A binder for this site on the pentraxin domain of human Pentraxin-4 had to meet several kinds of chemistry at once. Positively charged arginines lay beside nonpolar side chains, and the β-strands carrying them exposed backbone groups that could hydrogen-bond either to water or to a partner.

The target sequence was: VGPTLVFPNASTRNVVFLSPGFVTALRALSFCSWVRTASGRLGTLLSYATEDNDNKLVLHGRDSLLPGSIHFVIGDPAFRELPLQLLLDGQWHHICVIWTSTQGRYWLHVDRRLVATGSRFREGYEIPPGGSLVLGQEQDSVGGGFDSSEAFVGSMSGLAIWDRALVPGEVANLAIGKEFPTGAILTLANAALAGGFVQGANCTC

The starting design, an 86-residue minibinder, was: GLSEEEEEEVEEIFEELKEILANAVEEDLDEIVDIMNQIADVAGDDLDPLFDVEEYLAKNNLNFPMSDDLYNEIVEELMEIEEAQQ

Predicted starting complex, target first:
């Protein structure tokens, strides 16, 4: 399960580098985590940059207009906007953002239920390996270029990534701690974690 | 794409689906699956009507009084129907 990651303020020092990142190209992705924030802004949960594109995979809160959204990027300038509002109330919420290149399908699950879905988002695309995978900060260069105005302030727990699209039953089981889906390519227990973050004492998973 | 007649038929079936979803209980699952298969049968190779059902379920996720287990079962059955149509 791994540590609880705490990002106590918007400082650009509050960042987690995950290594190894993606070692093979991804035709599908499931990103799941417990998230808690009361900052009024989501900030950047996940940022993946490669030499040719700083925004190869991004989950970033867009809250300059009402209602706010999660800006879900796969290979900028391609993106989809996902609903945000239940996530900023200071309570723990379980989220999964899922994408597959097959028909370009994507899904957002919040607290065990499907809340958004769509198609034709980067159909046929593969997310390339070898980039810099970062939590809590947006990258304007590989491994850097952080801006405190885009930082996540809050906590993440139970974060894991798969290279396949989890099914609703798997997402639901994960959200209640019943059964961990097989084949995670990255977890907070298995990844090398670097950077300036505060580890929480207890796993909330 | 669907003909105008097929679009109208899907719309009618989809309204039937919305009606049963509003107060669905576990015993309704077989009927719900049958209705979703009817949409698939009319739509044929066009998966967009099934994706529209998925979007409807997602947008209204908090408005359904059904249990989380039933909700997720319905979504999974819909995804299985989509896969079978490919």
């Amino acid at each position: 399960v791994g540590p609880t990651l705490v990002f106590p303020n918007a400082s650009t020092r509050n960042v987690v580098f995950l290594s190894p990142g993606f070692v093979t190209a991804l035709r599908a992705l499931s990103f799941c985590s417990w998230v808690r924030t009361a900052s009024g802004r989501l900030g950047t949960l996940l940022s993946y940059a490669t030499e040719d594109n700083d925004n190869k995979l991004v989950l970033h809160g867009r809250d300059s207009l009402l209602p706010g959204s999660i800006h879900f990027v796969i290979g900028d300038p391609a993106f989809r906007e996902l609903p945000l509002q239940l996530l900023l109330d200071g309570q723990w919420h379980h989220i999964c953002v899922i994408w597959t290149s097959t028909q370009g399908r994507y899904w957002l699950h919040v607290d065990r239920r499907l809340v958004a879905t769509g198609s034709r988002f980067r159909e046929g695309y593969e997310i390339p390996p070898g980039g810099s995978l970062v939590l809590g900060q947006e990258q304007d260069s590989v491994g850097g270029g952080f801006d405190s105005s885009e930082a996540f302030v809050g906590s993440m727990s139970g974060l894991a990534i798969w290279d396949r699209a989890l099914v609703p039953g798997e997402v639901a089981n994960l959200a209640i701690g019943k059964e961990f889906p097989t084949g995670a390519i990255l977890t907070l227990a298995n990844a090398a974690l670097a950077g300036g973050f505060v580890q929480g004492a207890n796993c909330t998973c | 794409g669907l003909s105008e007649e097929e679009e109208e038929e899907v719309e009618e079936i989809f309204e039937e689906l919305k009606e049963i979803l509003a107060n669905a209980v576990e015993e309704d699952l077989d009927e719900i699956v049958d209705i979703m298969n009817q949409i698939a049968d009319v739509a044929g190779d066009d998966l967009d009507p099934l994706f529209d059902v998925e979007e409807y379920l997602a947008k209204n996720n908090l408005n359904f009084p059904m249990s989380d287990d039933l909700y997720n079962e319905i979504v999974e059955e819909l995804m299985e129907i989509e896969e079978a149509q490919q």

Its third helix lay across the target's strands, while its fourth reached from target R112 to the patch around P168. All structures and outcomes described here were computed, and none was measured. Each round applied substitutions to the working design, the best binder up to that point, and was judged against it.

The first round made N23→D + Y71→F + E76→D. Binder N23 had no lasting contact, Y71 lay against target R113 and L114 and hydrogen-bonded to the L114 backbone, and E76 touched target V167 and P168 and bonded to the G169 backbone. The variant was predicted to bind far more weakly and was discarded. It could not be placed reliably on the target, so contacts offered no explanation.

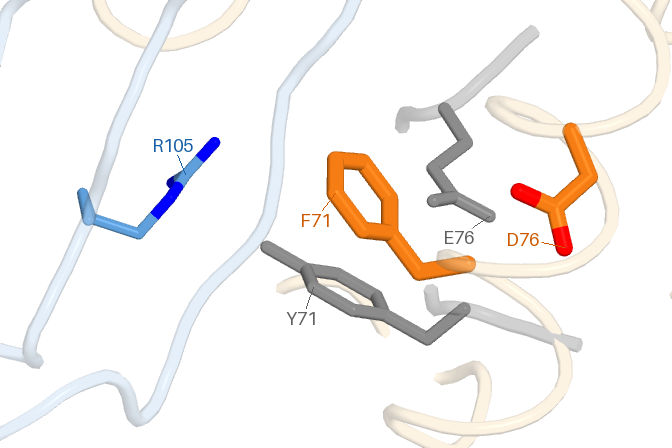
Y71→F and E76→D near target R105, with the old binder overlaid on the new pose, old side chains in gray, new ones in orange and the target in blue. These views use one predicted model apiece and draw its polar contacts as dashes; only those that persist from model to model count as bonds in the text.

Round two made N61→S + Y71→F + E76→D. Binder N61, in helix 3, had rested against target R113 and V115, with a backbone hydrogen bond to R113. This combination was predicted to bind far more tightly and became the working design. S61 kept that bond and added one to the target L114 backbone, and binder L62 now met target L86. F71 and D76 lost their predecessors' hydrogen bonds. A small hydroxyl side chain plausibly suited the strand, although the contrast with round one also involved leaving N23 intact.

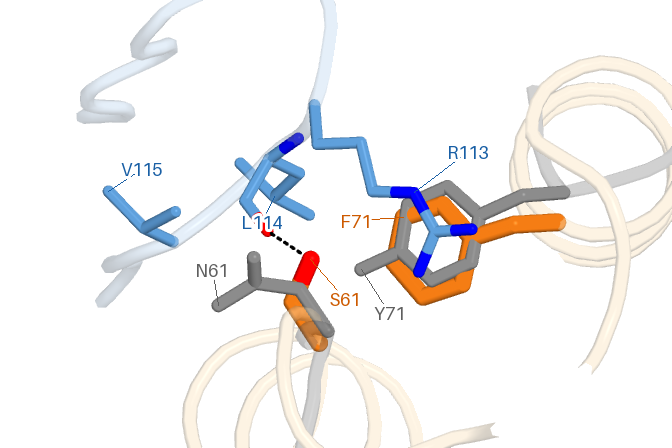
N61→S and Y71→F beside target R113, L114 and V115.

In round three, D48→E + F71→E altered a salt bridge partner of target R120 and the ring lying against target R113 and L114. Predicted binding was essentially unchanged, and neither substitution was kept. E48 preserved the bridge, E71 only grazed the ring's former partners, and binder E55 gained contact with target T117. The ring appeared dispensable in this combination.

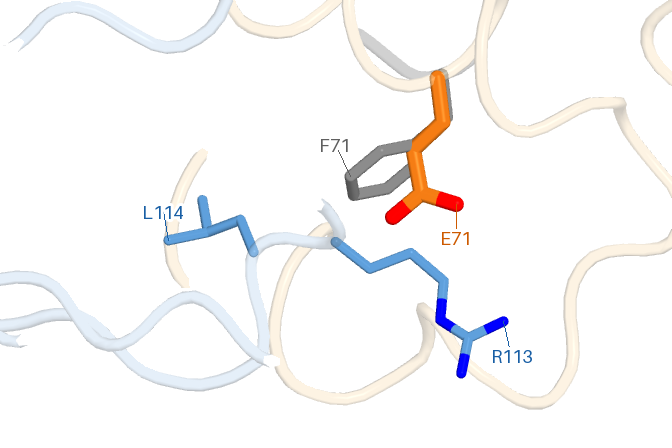
F71→E beside target R113 and L114.

Round four introduced L47→Q + S61→I. Binder L47 had only brushed target Q103, whereas S61 hydrogen-bonded to target R113 and L114. The pair was expected to hurt greatly and was dropped. No dependable pose emerged. Branched isoleucine, lacking a hydroxyl, may have fitted poorly against the strand, but its effect was not isolated.

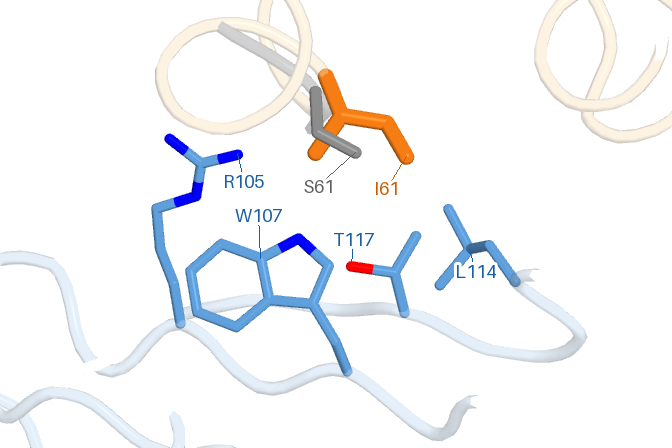
S61→I with target R105, W107, L114 and T117, the old binder overlaid on the new pose.

Round five changed helix 4 through F71→E + D76→W + M79→V. F71 had contacted target R113 and L114, D76 had skimmed P168 and G169, and M79 had spanned W107 and P168. Weaker binding was predicted, and the working design stood. W76 covered target V167, P168 and G169, but V79 fell short of W107 and E71 made little contact. Binder S61 and M66 also lost backbone hydrogen bonds to target R113. Together, these losses probably outweighed the tryptophan's added surface.

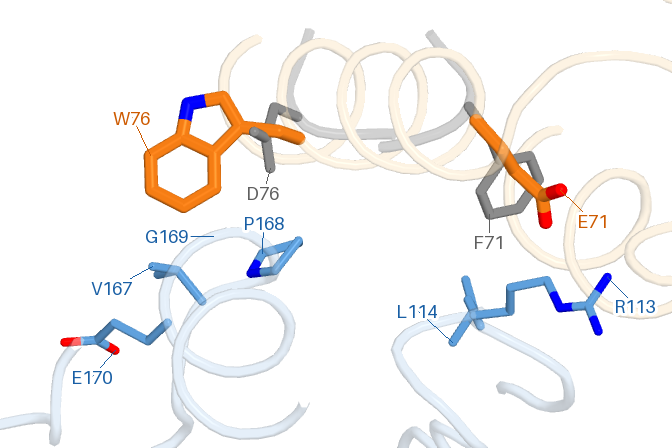
D76→W and F71→E with target R113, L114 and V167 through E170.

In round six, E54→L + S61→Y replaced the strand-binding serine and a glutamate that paired with target R105, hydrogen-bonded to W107 and touched T117. The result, predicted to bind much more weakly, was set aside. L54 lay against target L114 and T117, and Y61 against L86, R113 and V115, but neither retained the earlier polar bonds. Nonpolar contact seemed a poor replacement for them.

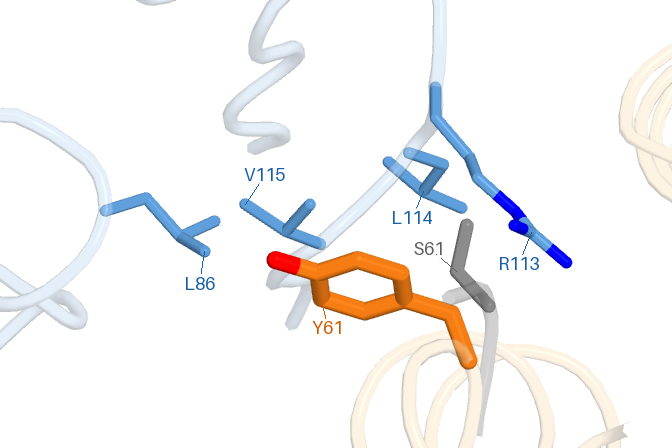
S61→Y among target L86, R113, L114 and V115.

Round seven combined L62→Q + F71→Y + Q86→E. L62 had touched target L86, F71 had touched target R113 and L114, and the binder's terminal Q86 had scarcely reached target Q103. The set was expected to make little difference and was not retained. The new residues kept those contacts, and Y71 hydrogen-bonded to the target L114 backbone. However, binder S61 lost its bond there and D48 lost its bridge to target R120, so gains and losses may have cancelled.

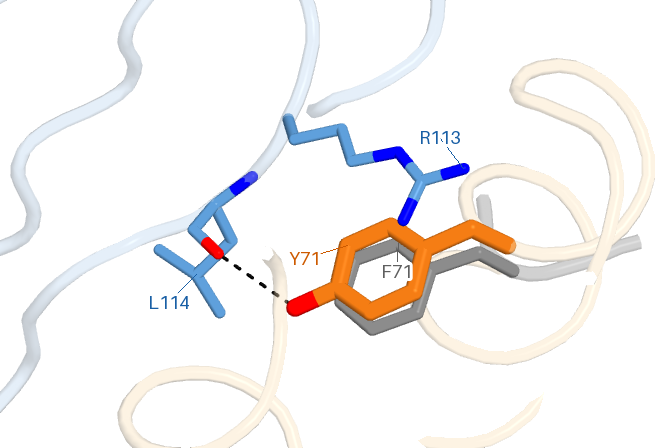
F71→Y beside target R113 and L114.

Round eight made E7→L + D52→E + V75→L. Of the old residues, only V75 had steadily touched the target, at L114 and P168. The variant was predicted to bind more tightly, and all three substitutions were carried forward. L75 met the same partners, while neighboring D76 gained a hydrogen bond to the target G169 backbone. The longer leucine may have filled this nonpolar patch better, although L7 and E52, still without steady contacts, could have contributed indirectly.

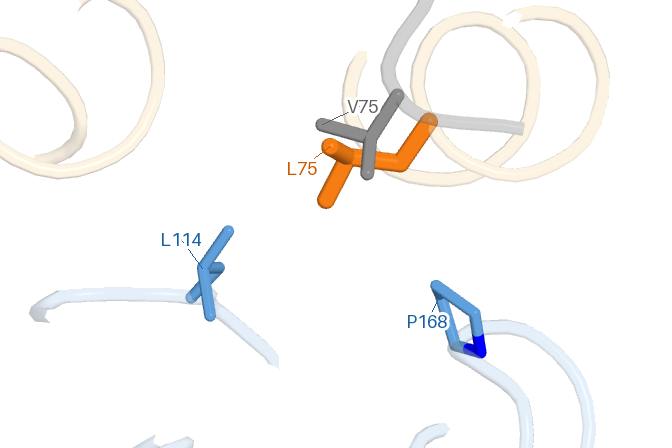
V75→L with target L114 and P168.

In round nine, F51→W + D68→W replaced a ring resting on target Q103 and R105 and a carboxylate bridging target R112 and R113. Far weaker binding was predicted, and the pair was rejected. The binder's placement was uncertain, leaving lost charge pairing and added bulk as possible causes only.

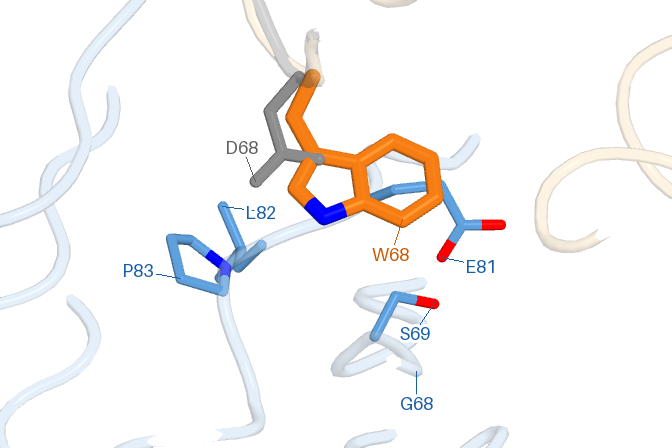
D68→W with target G68, S69, E81, L82 and P83, the old binder overlaid on the new pose.

Round ten made L62→R + F71→Y, where leucine had met target L86 and phenylalanine had met target R113 and L114. The pair was expected to help slightly and entered the working design. Both kept those contacts, Y71 bonded to the target L114 backbone, and binder F64 gained a backbone hydrogen bond to target R113. Unlike in round seven, S61 retained its own bond to L114, which may explain the small advantage.

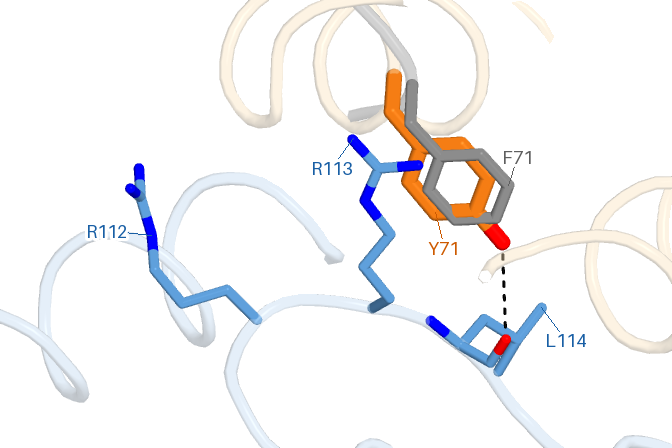
F71→Y beside target R112, R113 and L114.

Round eleven applied S61→Y + L75→V + M79→I. The serine had bonded to target R113 and L114, while L75 and M79 together covered target L114, P168 and W107. This variant was predicted to bind far more weakly and was abandoned. Y61 hydrogen-bonded to target R113 but not L114, V75 hardly reached L114, and I79 retained only P168. Bulk at the strand and reduced reach over the nonpolar patch could both have been costly.

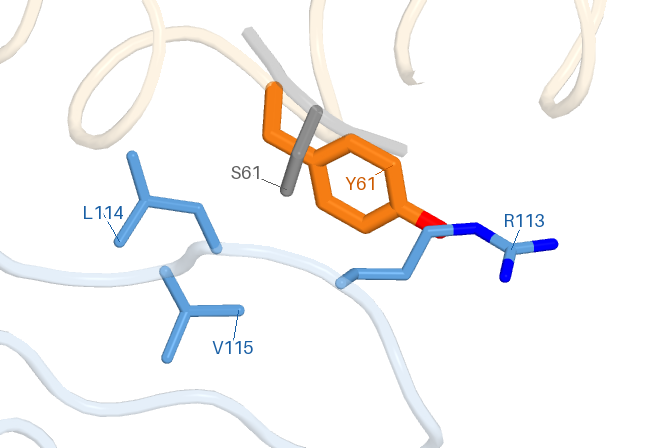
S61→Y beside target R113, L114 and V115.

Round twelve brought F64→D + D68→E + N72→K. The loop residue F64 had bonded through its backbone to target R113, D68 had bridged R112 and R113, and N72 had bonded to the R112 backbone and touched A172. The substitutions were expected to hurt severely and were not kept. D64 and K72 made no lasting contact, and E68 paired only with target R113. The loosened hold on R112 was a likely cause, perhaps compounded by placing lysine near arginines.

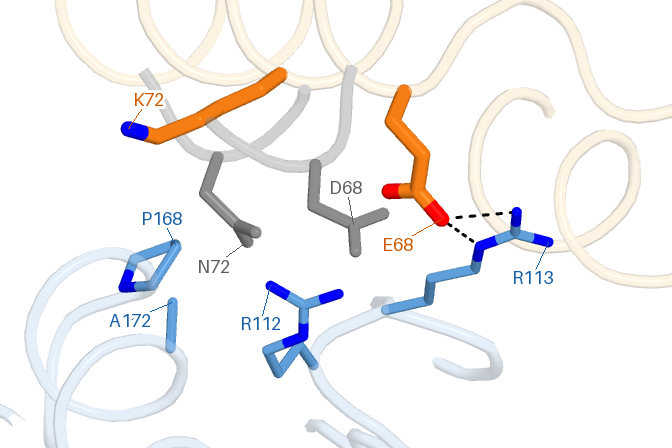
D68→E and N72→K with target R112, R113, P168 and A172.

Round thirteen made A22→P + S61→Q + L75→V. Binder A22 had no stable contact, S61 bonded to target R113 and L114, and L75 touched target L114 and P168. Binding was predicted to be much weaker, so the working design remained. Q61 bonded to target R113, but both it and V75 lost L114. Those losses may have mattered, and proline may also have strained helix 1.

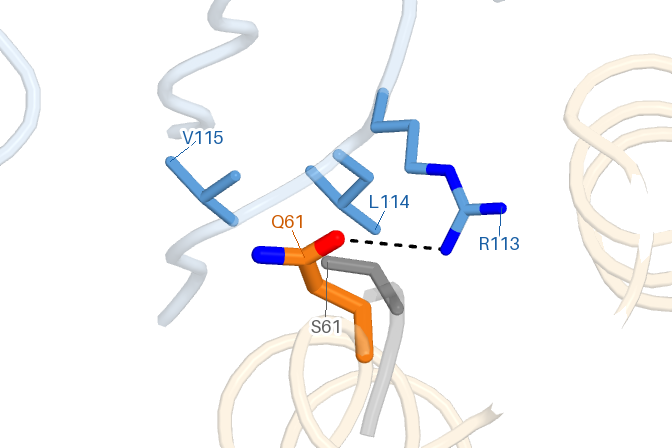
S61→Q beside target R113, L114 and V115.

In round fourteen, E55→S + N72→W replaced a glutamate touching target T117 and the asparagine contacting target R112 and A172. The variant was predicted to bind far more weakly and was discarded. S55 only grazed target T117. W72 kept the bond to the R112 backbone and spread over target H109, R112, P168, V171 and A172. Yet binder F64 and M66 lost their bonds to target R113, and D69 its bridge to R112, suggesting that the large ring displaced its surroundings.

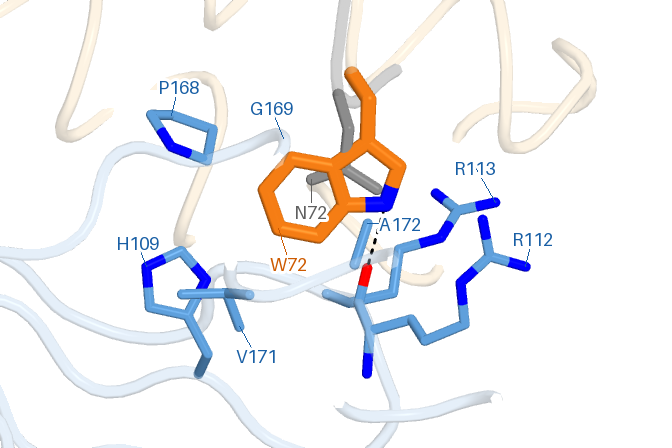
N72→W among target H109, R112, P168, V171 and A172.

The best design overall came from round ten and was predicted to bind far more tightly than the start, with a confidently modelled interface. It carried E7→L + D52→E + N61→S + L62→R + V75→L + E76→D, with position 71 restored to tyrosine.

Its sequence was: GLSEEELEEVEEIFEELKEILANAVEEDLDEIVDIMNQIADVAGDDLDPLFEVEEYLAKNSRNFPMSDDLYNEILDELMEIEEAQQ

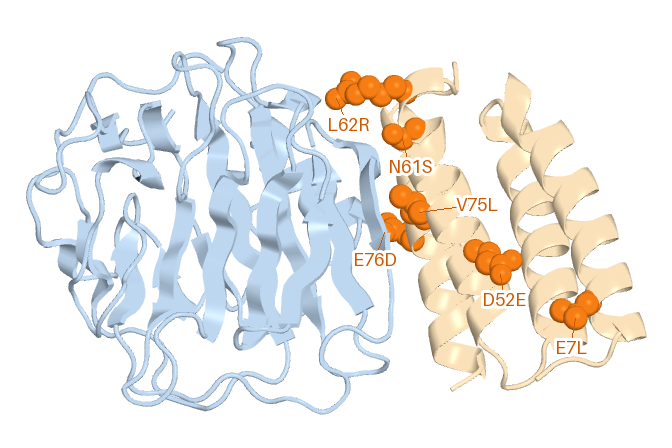
The final complex, with the target in pale blue, the binder in pale orange and side chains differing from the start as orange spheres.

Because substitutions came in groups, preferences at single positions remained inferences. The predictions favored a binder that hydrogen-bonded along target R112 to L114, using a small serine at 61, asparagine at 72 and the loop backbone at 64 and 66. Tyrosine at 71 added a bond, although that position tolerated alternatives. Acidic side chains at binder 48, 54, 68 and 69 matched target R120, R105, R112 and R113. Binder F51 and A58 supplied close packing, while leucine at 75 and methionine at 79 had the reach to cover target L114, P168 and W107. The predictions disfavored combinations that enlarged 61 or 72, shortened 75 or 79, or removed the charge at 54 or 68, even when a bulky replacement touched more of the target.